# Nanobody design against an M67 family metallopeptidase

The target is an M67 family metallopeptidase from Actinomycetota.

Target sequence, possibly a single domain: MVELDTLFAKEIVEHGLREFPNEACGLIAGTDGSAVKVFTMRNMDESAMSYRLDPTEQLRVTKEIEEAGSELWGIYHTHTHTEAYPSETDRDRARWVQPFYPDVYYLVVSLSDRDSPVVRAFRITDGEVAEEELTIR

Starting nanobody: EVQLVESGGGLVQPGGSLTLSCAASGFTVSDYNMAWYRQAPGKKRELVAAIIISGRTNYMDSVKGRFTISRDNAKNSVYLQMNSLRAEDTAVYYCARFDFFYGYKFSWGQGTLVTVSS

Co-folded model of the target and the binder:
Amino acid sequence: MVELDTLFAKEIVEHGLREFPNEACGLIAGTDGSAVKVFTMRNMDESAMSYRLDPTEQLRVTKEIEEAGSELWGIYHTHTHTEAYPSETDRDRARWVQPFYPDVYYLVVSLSDRDSPVVRAFRITDGEVAEEELTIR
Amino acid sequence: EVQLVESGGGLVQPGGSLTLSCAASGFTVSDYNMAWYRQAPGKKRELVAAIIISGRTNYMDSVKGRFTISRDNAKNSVYLQMNSLRAEDTAVYYCARFDFFYGYKFSWGQGTLVTVSS
């Protein structure tokens, strides 16, 4: 069971809409299992089919999260043309994250219908996807 | 230029101990998530232990309670203390710096060989 504040969900969707038709991505800090801050980040790939974060920005945001006494709660990205579900590439990438952040949530946003964005939350363990029930409030 | 230099490997008997060292240059180890990986002949490289920026650690199940990852910021180094060594721990051990999200890239050292044998 995953809860996400409406303001954070709106921020994530608005970021995706601003970057459309490129994928948008970012990080979400949390405390005690609850999201507390969204970090929108630039997609260095500038692509509708893939995303890559700036390593310097990634380092800065990761340090800010840890130094504030919070934790990496979620990683999000948008799909501009496909459903809100982790791709094979997304699952492969999660394997590299898992050693450091085994409990992180993956939020995938579909903008295939930009008038009705879909946000879904997942855990990915050893390449296996498990959907989490997401409540936006 | 980023460099990671592993040392401390060698031949040791089952039940023995070794300390592996990873000297880093070109970056500050406390600014990055760092890990030890190992690769046995004919096998895929696998995670052994990880330490994140905050100092929290994670270990593969088979080494928990036997291995300890640590870092020394003054020496800009990462360590792996390996106790109660078993034959299955025989492998080349690699120090790695994780570059989160940018191609999910690690910067790797050259590796140091650990052989556990009677």

All structures and binding outcomes here are predicted, not measured.

## CDR2 and the target's Pro99 and Phe100

Step 1 mutates binder Arg56 to Asp, Phe100 to His and Tyr102 to Leu (numbering is sequential along each chain). Arg56 hydrogen-bonds to the backbone of target Phe100. In CDR3, the binder's own Phe100 rests against target Gln58, and Tyr102 grazes target Arg52. Predicted binding falls sharply, and the complex cannot be modelled reliably. Losing a hydrogen bond and hydrophobic packing together may be the cause.

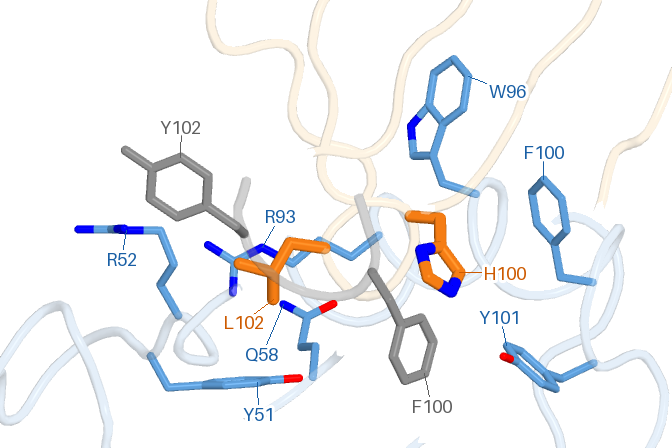
Binder Phe100 to His and Tyr102 to Leu, with old side chains gray, new ones orange, and target residues including Arg52 and Gln58 blue. Here and below, any dashes link polar atoms that lie close in one sampled model; the text goes by what most predictions agree on, which may be fewer bonds.

Step 2, again from the starting design, mutates binder Asn58 to Leu and Tyr102 to Ser. Asn58 hydrogen-bonds to the backbone of target Pro99, while Tyr102 makes little contact. Binding drops, per the model, and the binder's placement is uncertain. A leucine side chain cannot make that hydrogen bond, though the serine may also matter.

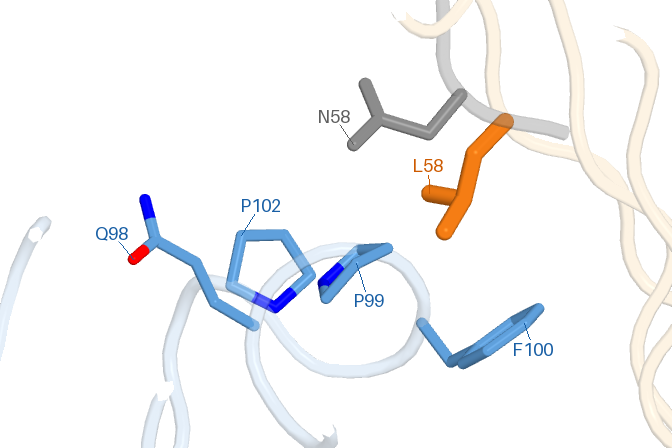
Binder Asn58 to Leu near target Gln98, Pro99 and Phe100.

## CDR1 and the target's aromatic rings

Step 3 mutates binder Asn33 to Pro. The asparagine lies against target Phe100 and hydrogen-bonds to target Tyr101. In silico, this looks like a large upgrade, and it is carried forward. Proline gives up the hydrogen bond but stays on the Phe100 ring. Binder Ile52 and Ile53 gain contacts with target Glu66, including a hydrogen bond from the Ile53 backbone. The rigid, nonpolar proline may suit its aromatic neighbor while helping to seat CDR2.

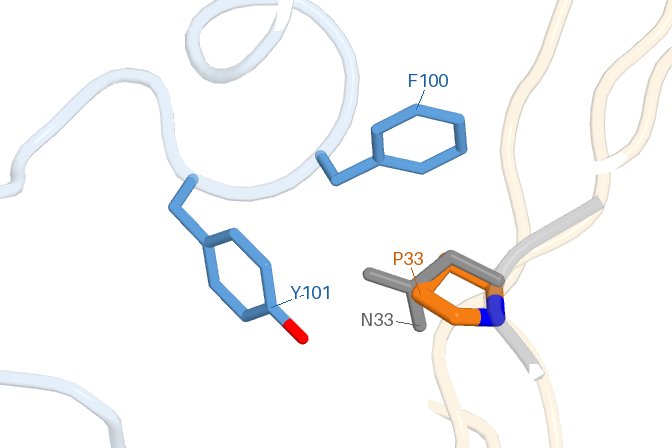
Binder Asn33 to Pro beside target Phe100 and Tyr101.

Step 4 mutates binder Met34, which only brushes target Phe100, to Val. The predicted effect is about neutral, and methionine stays. Valine makes the same marginal contact, probably because this position usually faces the nanobody's core.

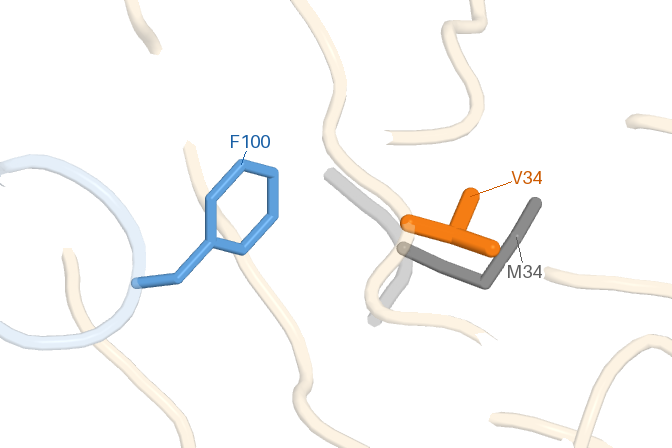
Binder Met34 to Val with target Phe100.

## CDR3 and the surface from Leu27 to Trp96

Step 5 mutates binder Phe100 to Leu, Phe101 to Gly and Lys105 to Pro. In the best design so far, binder Phe100 touches target Gln58, Leu59 and Thr62, Phe101 touches target Pro55, and Lys105 skims target Trp96. The variant is modelled as an improved binder, and all three mutations are kept.

Leu100 reaches target Leu27, Leu53 and Val97 while retaining Gln58, Gly101 makes only light contact, and Pro105 settles against Trp96. Trading two bulky rings for smaller residues plausibly lets the loop reach this hydrophobic patch, but the contributions cannot be separated.

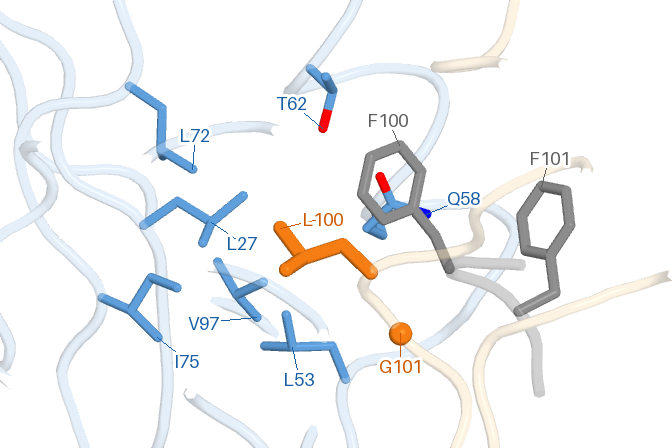
Binder Phe100 to Leu and Phe101 to Gly near target Leu27, Leu53 and Val97, with the old binder overlaid on the new pose.

Step 6 mutates binder Tyr104 to Arg and Phe106 to Ser. Both rings touch target Trp96, and Phe106 also meets target Phe100. The prediction is enhanced binding, making this the best design so far. Arg104 stays against Trp96, a common pairing of cation and aromatic ring, while Ser106 has no consistent partner. Binder Tyr37 now reaches Trp96, and binder Gly101 forms a backbone-to-backbone hydrogen bond with target Leu53. Reduced bulk may let the loop and framework settle closer.

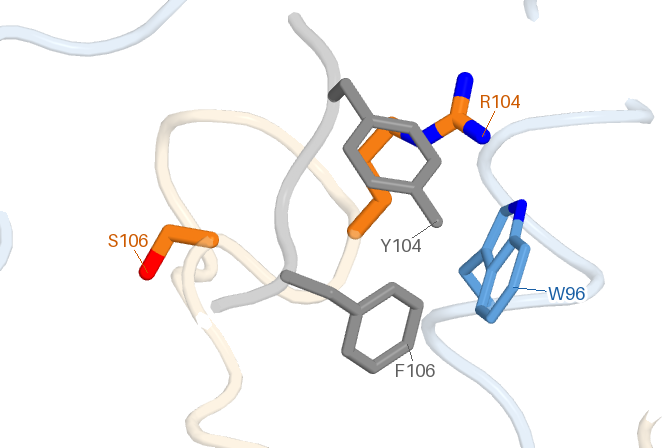
Binder Tyr104 to Arg and Phe106 to Ser around target Trp96, with the old binder overlaid on the new pose.

Step 7 mutates binder Pro33 to Asn and Gly101 to Phe. Pro33 touches target Phe100 and Tyr101, and the Gly101 backbone hydrogen-bonds to target Leu53 and Arg93. Modelled binding drops steeply. Phe101 makes broad hydrophobic contact and a backbone hydrogen bond to target Gln58, but the glycine's bonds disappear and binder Ile52 leaves target Glu66 and Tyr101. The added packing apparently cannot offset these losses, and step 3 suggests that removing the proline contributes.

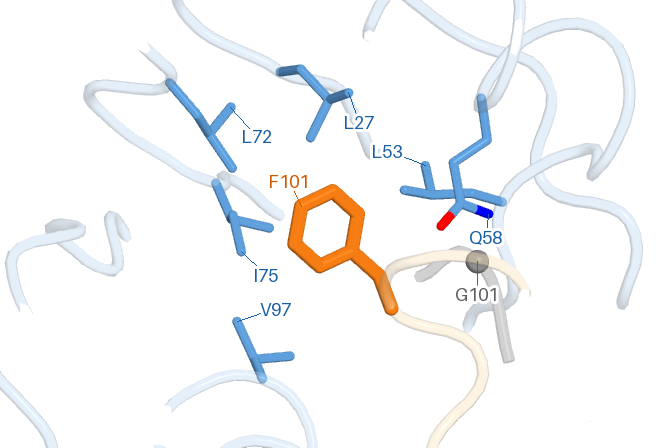
Binder Gly101 to Phe among target Leu27, Leu53, Leu72 and Ile75, with the old binder overlaid on the new pose.

Step 8 returns to the step 6 design and mutates binder Leu100 to Phe, Gly101 to Phe and Arg104 to Tyr. Leu100 sits among target Leu27, Gln58, Leu72, Val97 and Tyr101, Gly101 makes its backbone bonds, and Arg104 touches target Trp96. The combination is predicted to be strongly unfavorable. Binder Phe100 keeps only Gln58, Phe101 touches target Leu53 without the hydrogen bond, and Tyr104 remains on Trp96. The adjacent rings seem to keep position 100 out of the hydrophobic patch.

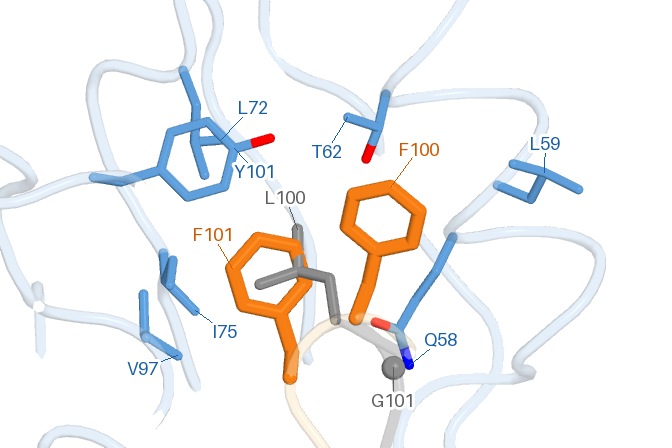
Binder Leu100 to Phe and Gly101 to Phe near target Gln58, Leu72 and Val97.

## The Glu66 helix and the hydrophobic center

Step 9 mutates binder Ile52 to Lys, Ile53 to Lys and Arg104 to Val. Ile52 spans target Glu66, Phe100 and Tyr101, Ile53 lies along target Thr62, Lys63 and Glu66, and Arg104 meets target Trp96. The variant behaves in the model as a badly compromised binder. Lys53 forms a salt bridge with Glu66, Lys52 bonds to the target Phe100 backbone, and Val104 retains Trp96. However, binder Asp31 loses its salt bridge to target Lys63. The new polar contacts may not repay that loss and the cost of partly burying two charges.

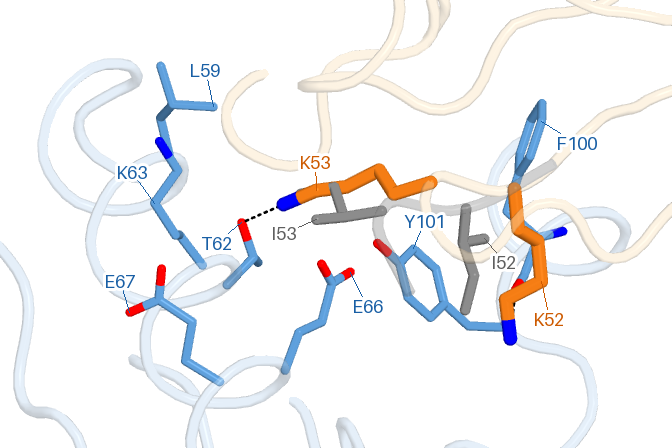
Binder Ile52 to Lys and Ile53 to Lys near target Thr62, Lys63, Glu66 and Phe100.

Step 10 mutates binder Phe98 to Ile. Its ring contacts target Trp96, Val97 and Phe100. The predicted call is greatly reduced binding. Isoleucine reaches only target Phe100, and binder Pro33, Ala50 and Ile52 each lose a contact. This single mutation suggests that hydrophobicity alone is not enough here: a broad, flat ring is probably needed to bridge the target's aromatics.

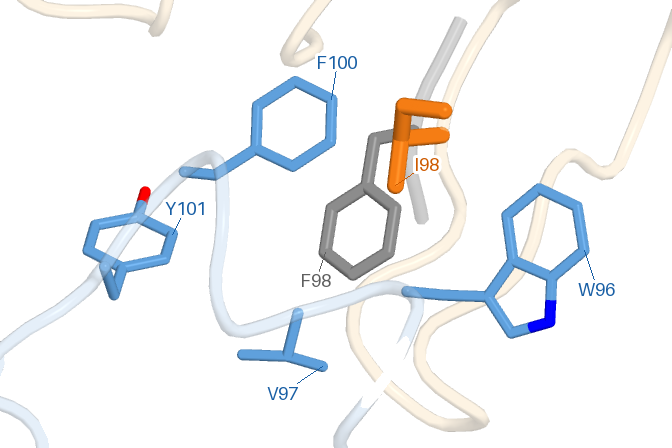
Binder Phe98 to Ile beside target Trp96, Val97 and Phe100.

Step 11 mutates binder Gly101 to Phe, Tyr102 to Asp and Arg104 to Tyr. Gly101 bonds to target Leu53 and Arg93, Tyr102 grazes target Arg52 and Arg93, and Arg104 rests on target Trp96. In silico, this looks like a major downgrade. Phe101 contacts much of the hydrophobic patch, Asp102 meets both target arginines and adds hydrogen bonds, and Tyr104 keeps Trp96. These contacts do not explain the result, although binder Asp31, Pro33 and Ser54 each lose some packing.

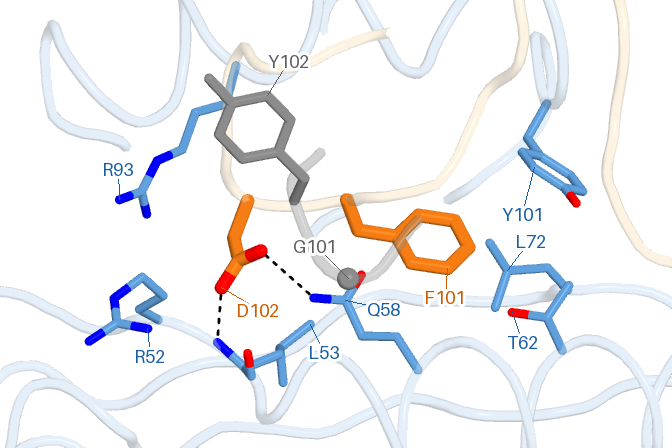
Binder Gly101 to Phe and Tyr102 to Asp near target Arg52, Leu53, Gln58 and Arg93, with the old binder overlaid on the new pose.

Step 12, still from the step 6 design, mutates binder Ser54 to Phe and Arg56 to Trp. Ser54 touches target Glu66 and bonds to it through the backbone, while Arg56 bonds to the target Phe100 backbone. The computed effect is unfavorable. Phe54 meets target Ile65, Glu66 and Glu71, and Trp56 meets target Pro102, but both hydrogen bonds vanish, as does the one from binder Ile53 to Glu66. Aromatic bulk seems a poor substitute for this polar network.

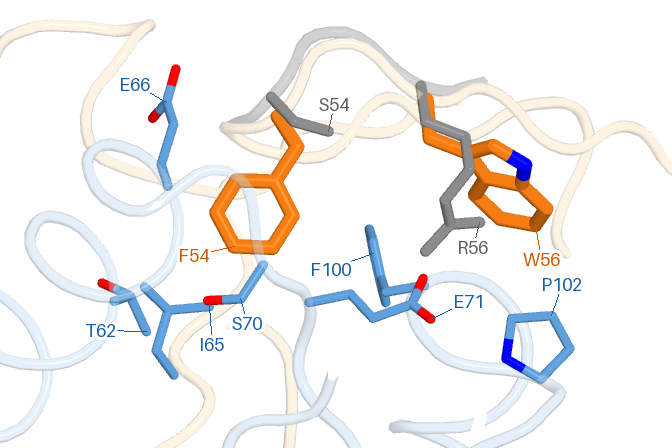
Binder Ser54 to Phe and Arg56 to Trp near target Ile65, Glu66, Glu71 and Pro102.

Step 13 mutates binder Ile52 to Glu and Ser54 to Gly. Both touch target Glu66, and Ile52 also touches target Phe100 and Tyr101. The variant is modelled as a weaker binder. Glu52 retains only Phe100, Gly54 scarcely reaches Glu66, and binder Ile53 loses much of its hold on the helix. Repulsion between the glutamates and a looser loop are plausible causes. Lysine at 52 sheds the same partners, suggesting that neither charge suits the position.

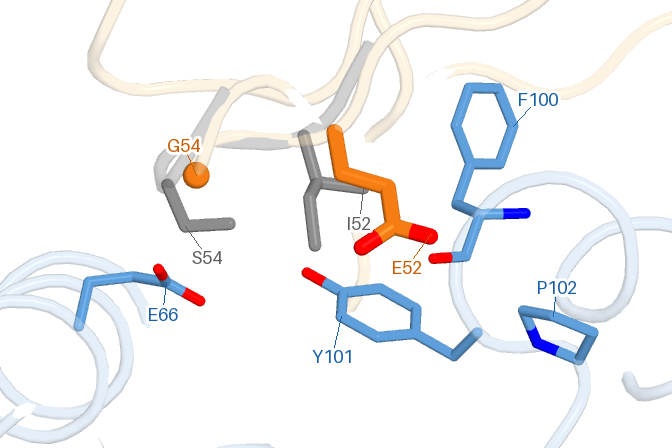
Binder Ile52 to Glu and Ser54 to Gly near target Glu66, Phe100 and Tyr101.

## Around the target's Trp96 and Phe100

Step 14 mutates binder Phe98 to Ser, Leu100 to Val and Gly103 to Trp. Phe98 bridges target Trp96, Val97 and Phe100, Leu100 occupies the hydrophobic patch, and Gly103 skims target Arg93, Trp96 and Val97. Predicted binding is much reduced. Ser98 keeps only target Phe100, and Val100 withdraws from the patch. Trp103 takes over several of their partners, including target Leu72 and Val97, but apparently cannot reproduce their fit.

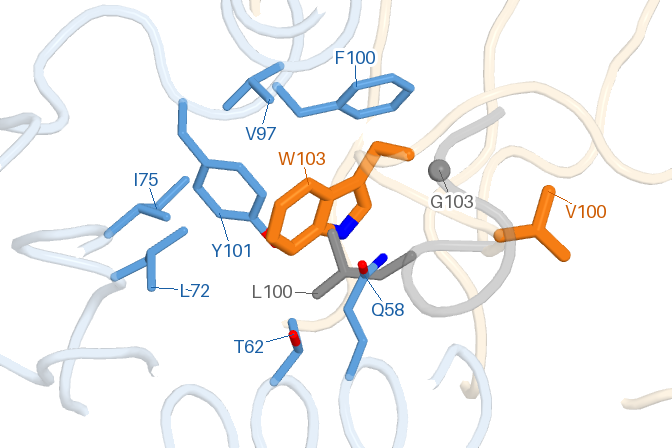
Binder Leu100 to Val and Gly103 to Trp near target Gln58, Leu72 and Val97, with the old binder overlaid on the new pose.

Step 15 mutates binder Ala50 to Asp, Ser54 to Ala and Phe98 to Trp. Ala50 sits against target Pro99 and Phe100, Ser54 against target Glu66, and Phe98 against target Trp96, Val97 and Phe100. Binding drops heavily, per the model, with no dependable structure to inspect. A charge buried at 50 or an oversized ring at 98 could be responsible.

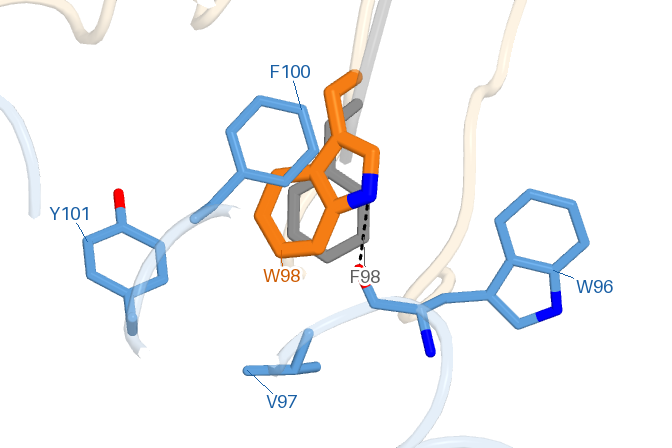
Binder Phe98 to Trp with target Trp96, Val97, Phe100 and Tyr101.

Step 16 mutates binder Ala35 to Lys and Tyr102 to Lys. Ala35 touches target Phe100, and Tyr102 brushes target Arg52 and Arg93. Computationally, this looks like a severe downgrade, and the binding geometry is unresolved. Lys35 may crowd the target's ring, and Lys102 may be repelled by the arginines.

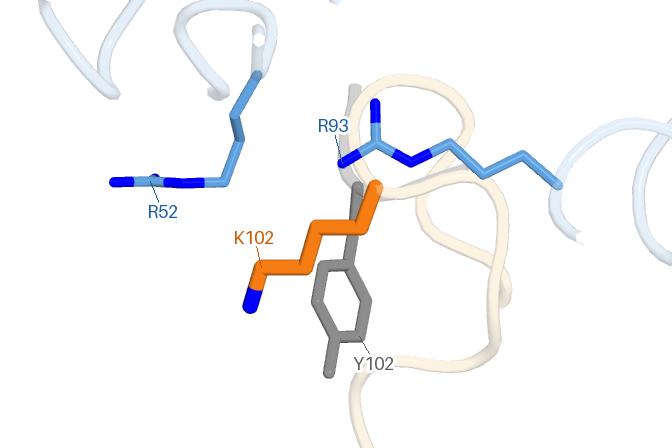
Binder Tyr102 to Lys near target Arg52 and Arg93.

## The whole interface

The best design overall comes from step 6 and is predicted to bind far better than the start, in a confidently modelled complex. It carries Asn33 to Pro, Phe100 to Leu, Phe101 to Gly, Tyr104 to Arg, Lys105 to Pro and Phe106 to Ser.

Final nanobody: EVQLVESGGGLVQPGGSLTLSCAASGFTVSDYPMAWYRQAPGKKRELVAAIIISGRTNYMDSVKGRFTISRDNAKNSVYLQMNSLRAEDTAVYYCARFDLGYGRPSSWGQGTLVTVSS

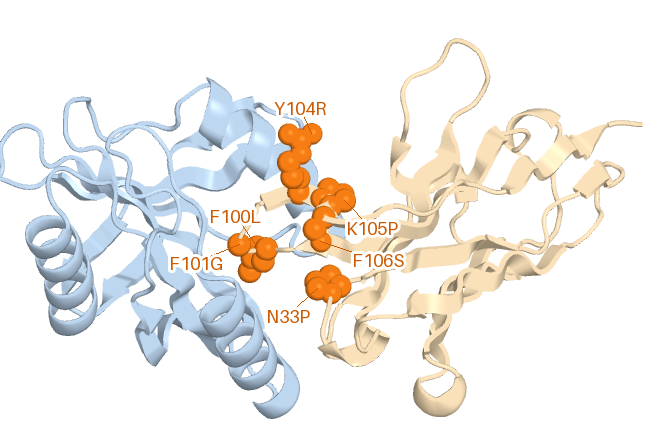
The final complex, with the target pale blue, the binder pale orange, and side chains that differ from the start as orange spheres.

The predictions favor a close nonpolar fit around target Trp96, Val97, Pro99, Phe100 and Tyr101. The clearest evidence supports binder Pro33 and Phe98, each tested by a single mutation. Small alanines at binder positions 35 and 50 accommodate target Phe100, while binder Tyr37, Arg104, Pro105 and Trp108 surround target Trp96.

Combined mutations point, less directly, to binder Leu100 reaching target Leu27 and Leu72, with Gly101 alongside to pair with the target Leu53 backbone. In CDR2, the predictions favor hydrophobic residues at 52 and 53, a small serine beside target Glu66, and hydrogen-bond donors at 56 and 58. Binder Asp31 adds a salt bridge to target Lys63.

Designs fare worse in prediction when they include charges at binder positions 35, 50, 52 or 53, aromatics at 54 and 56, a return to Phe101, or a replacement for Phe98. New contacts in one loop tend not to help when the other loops lose their hold.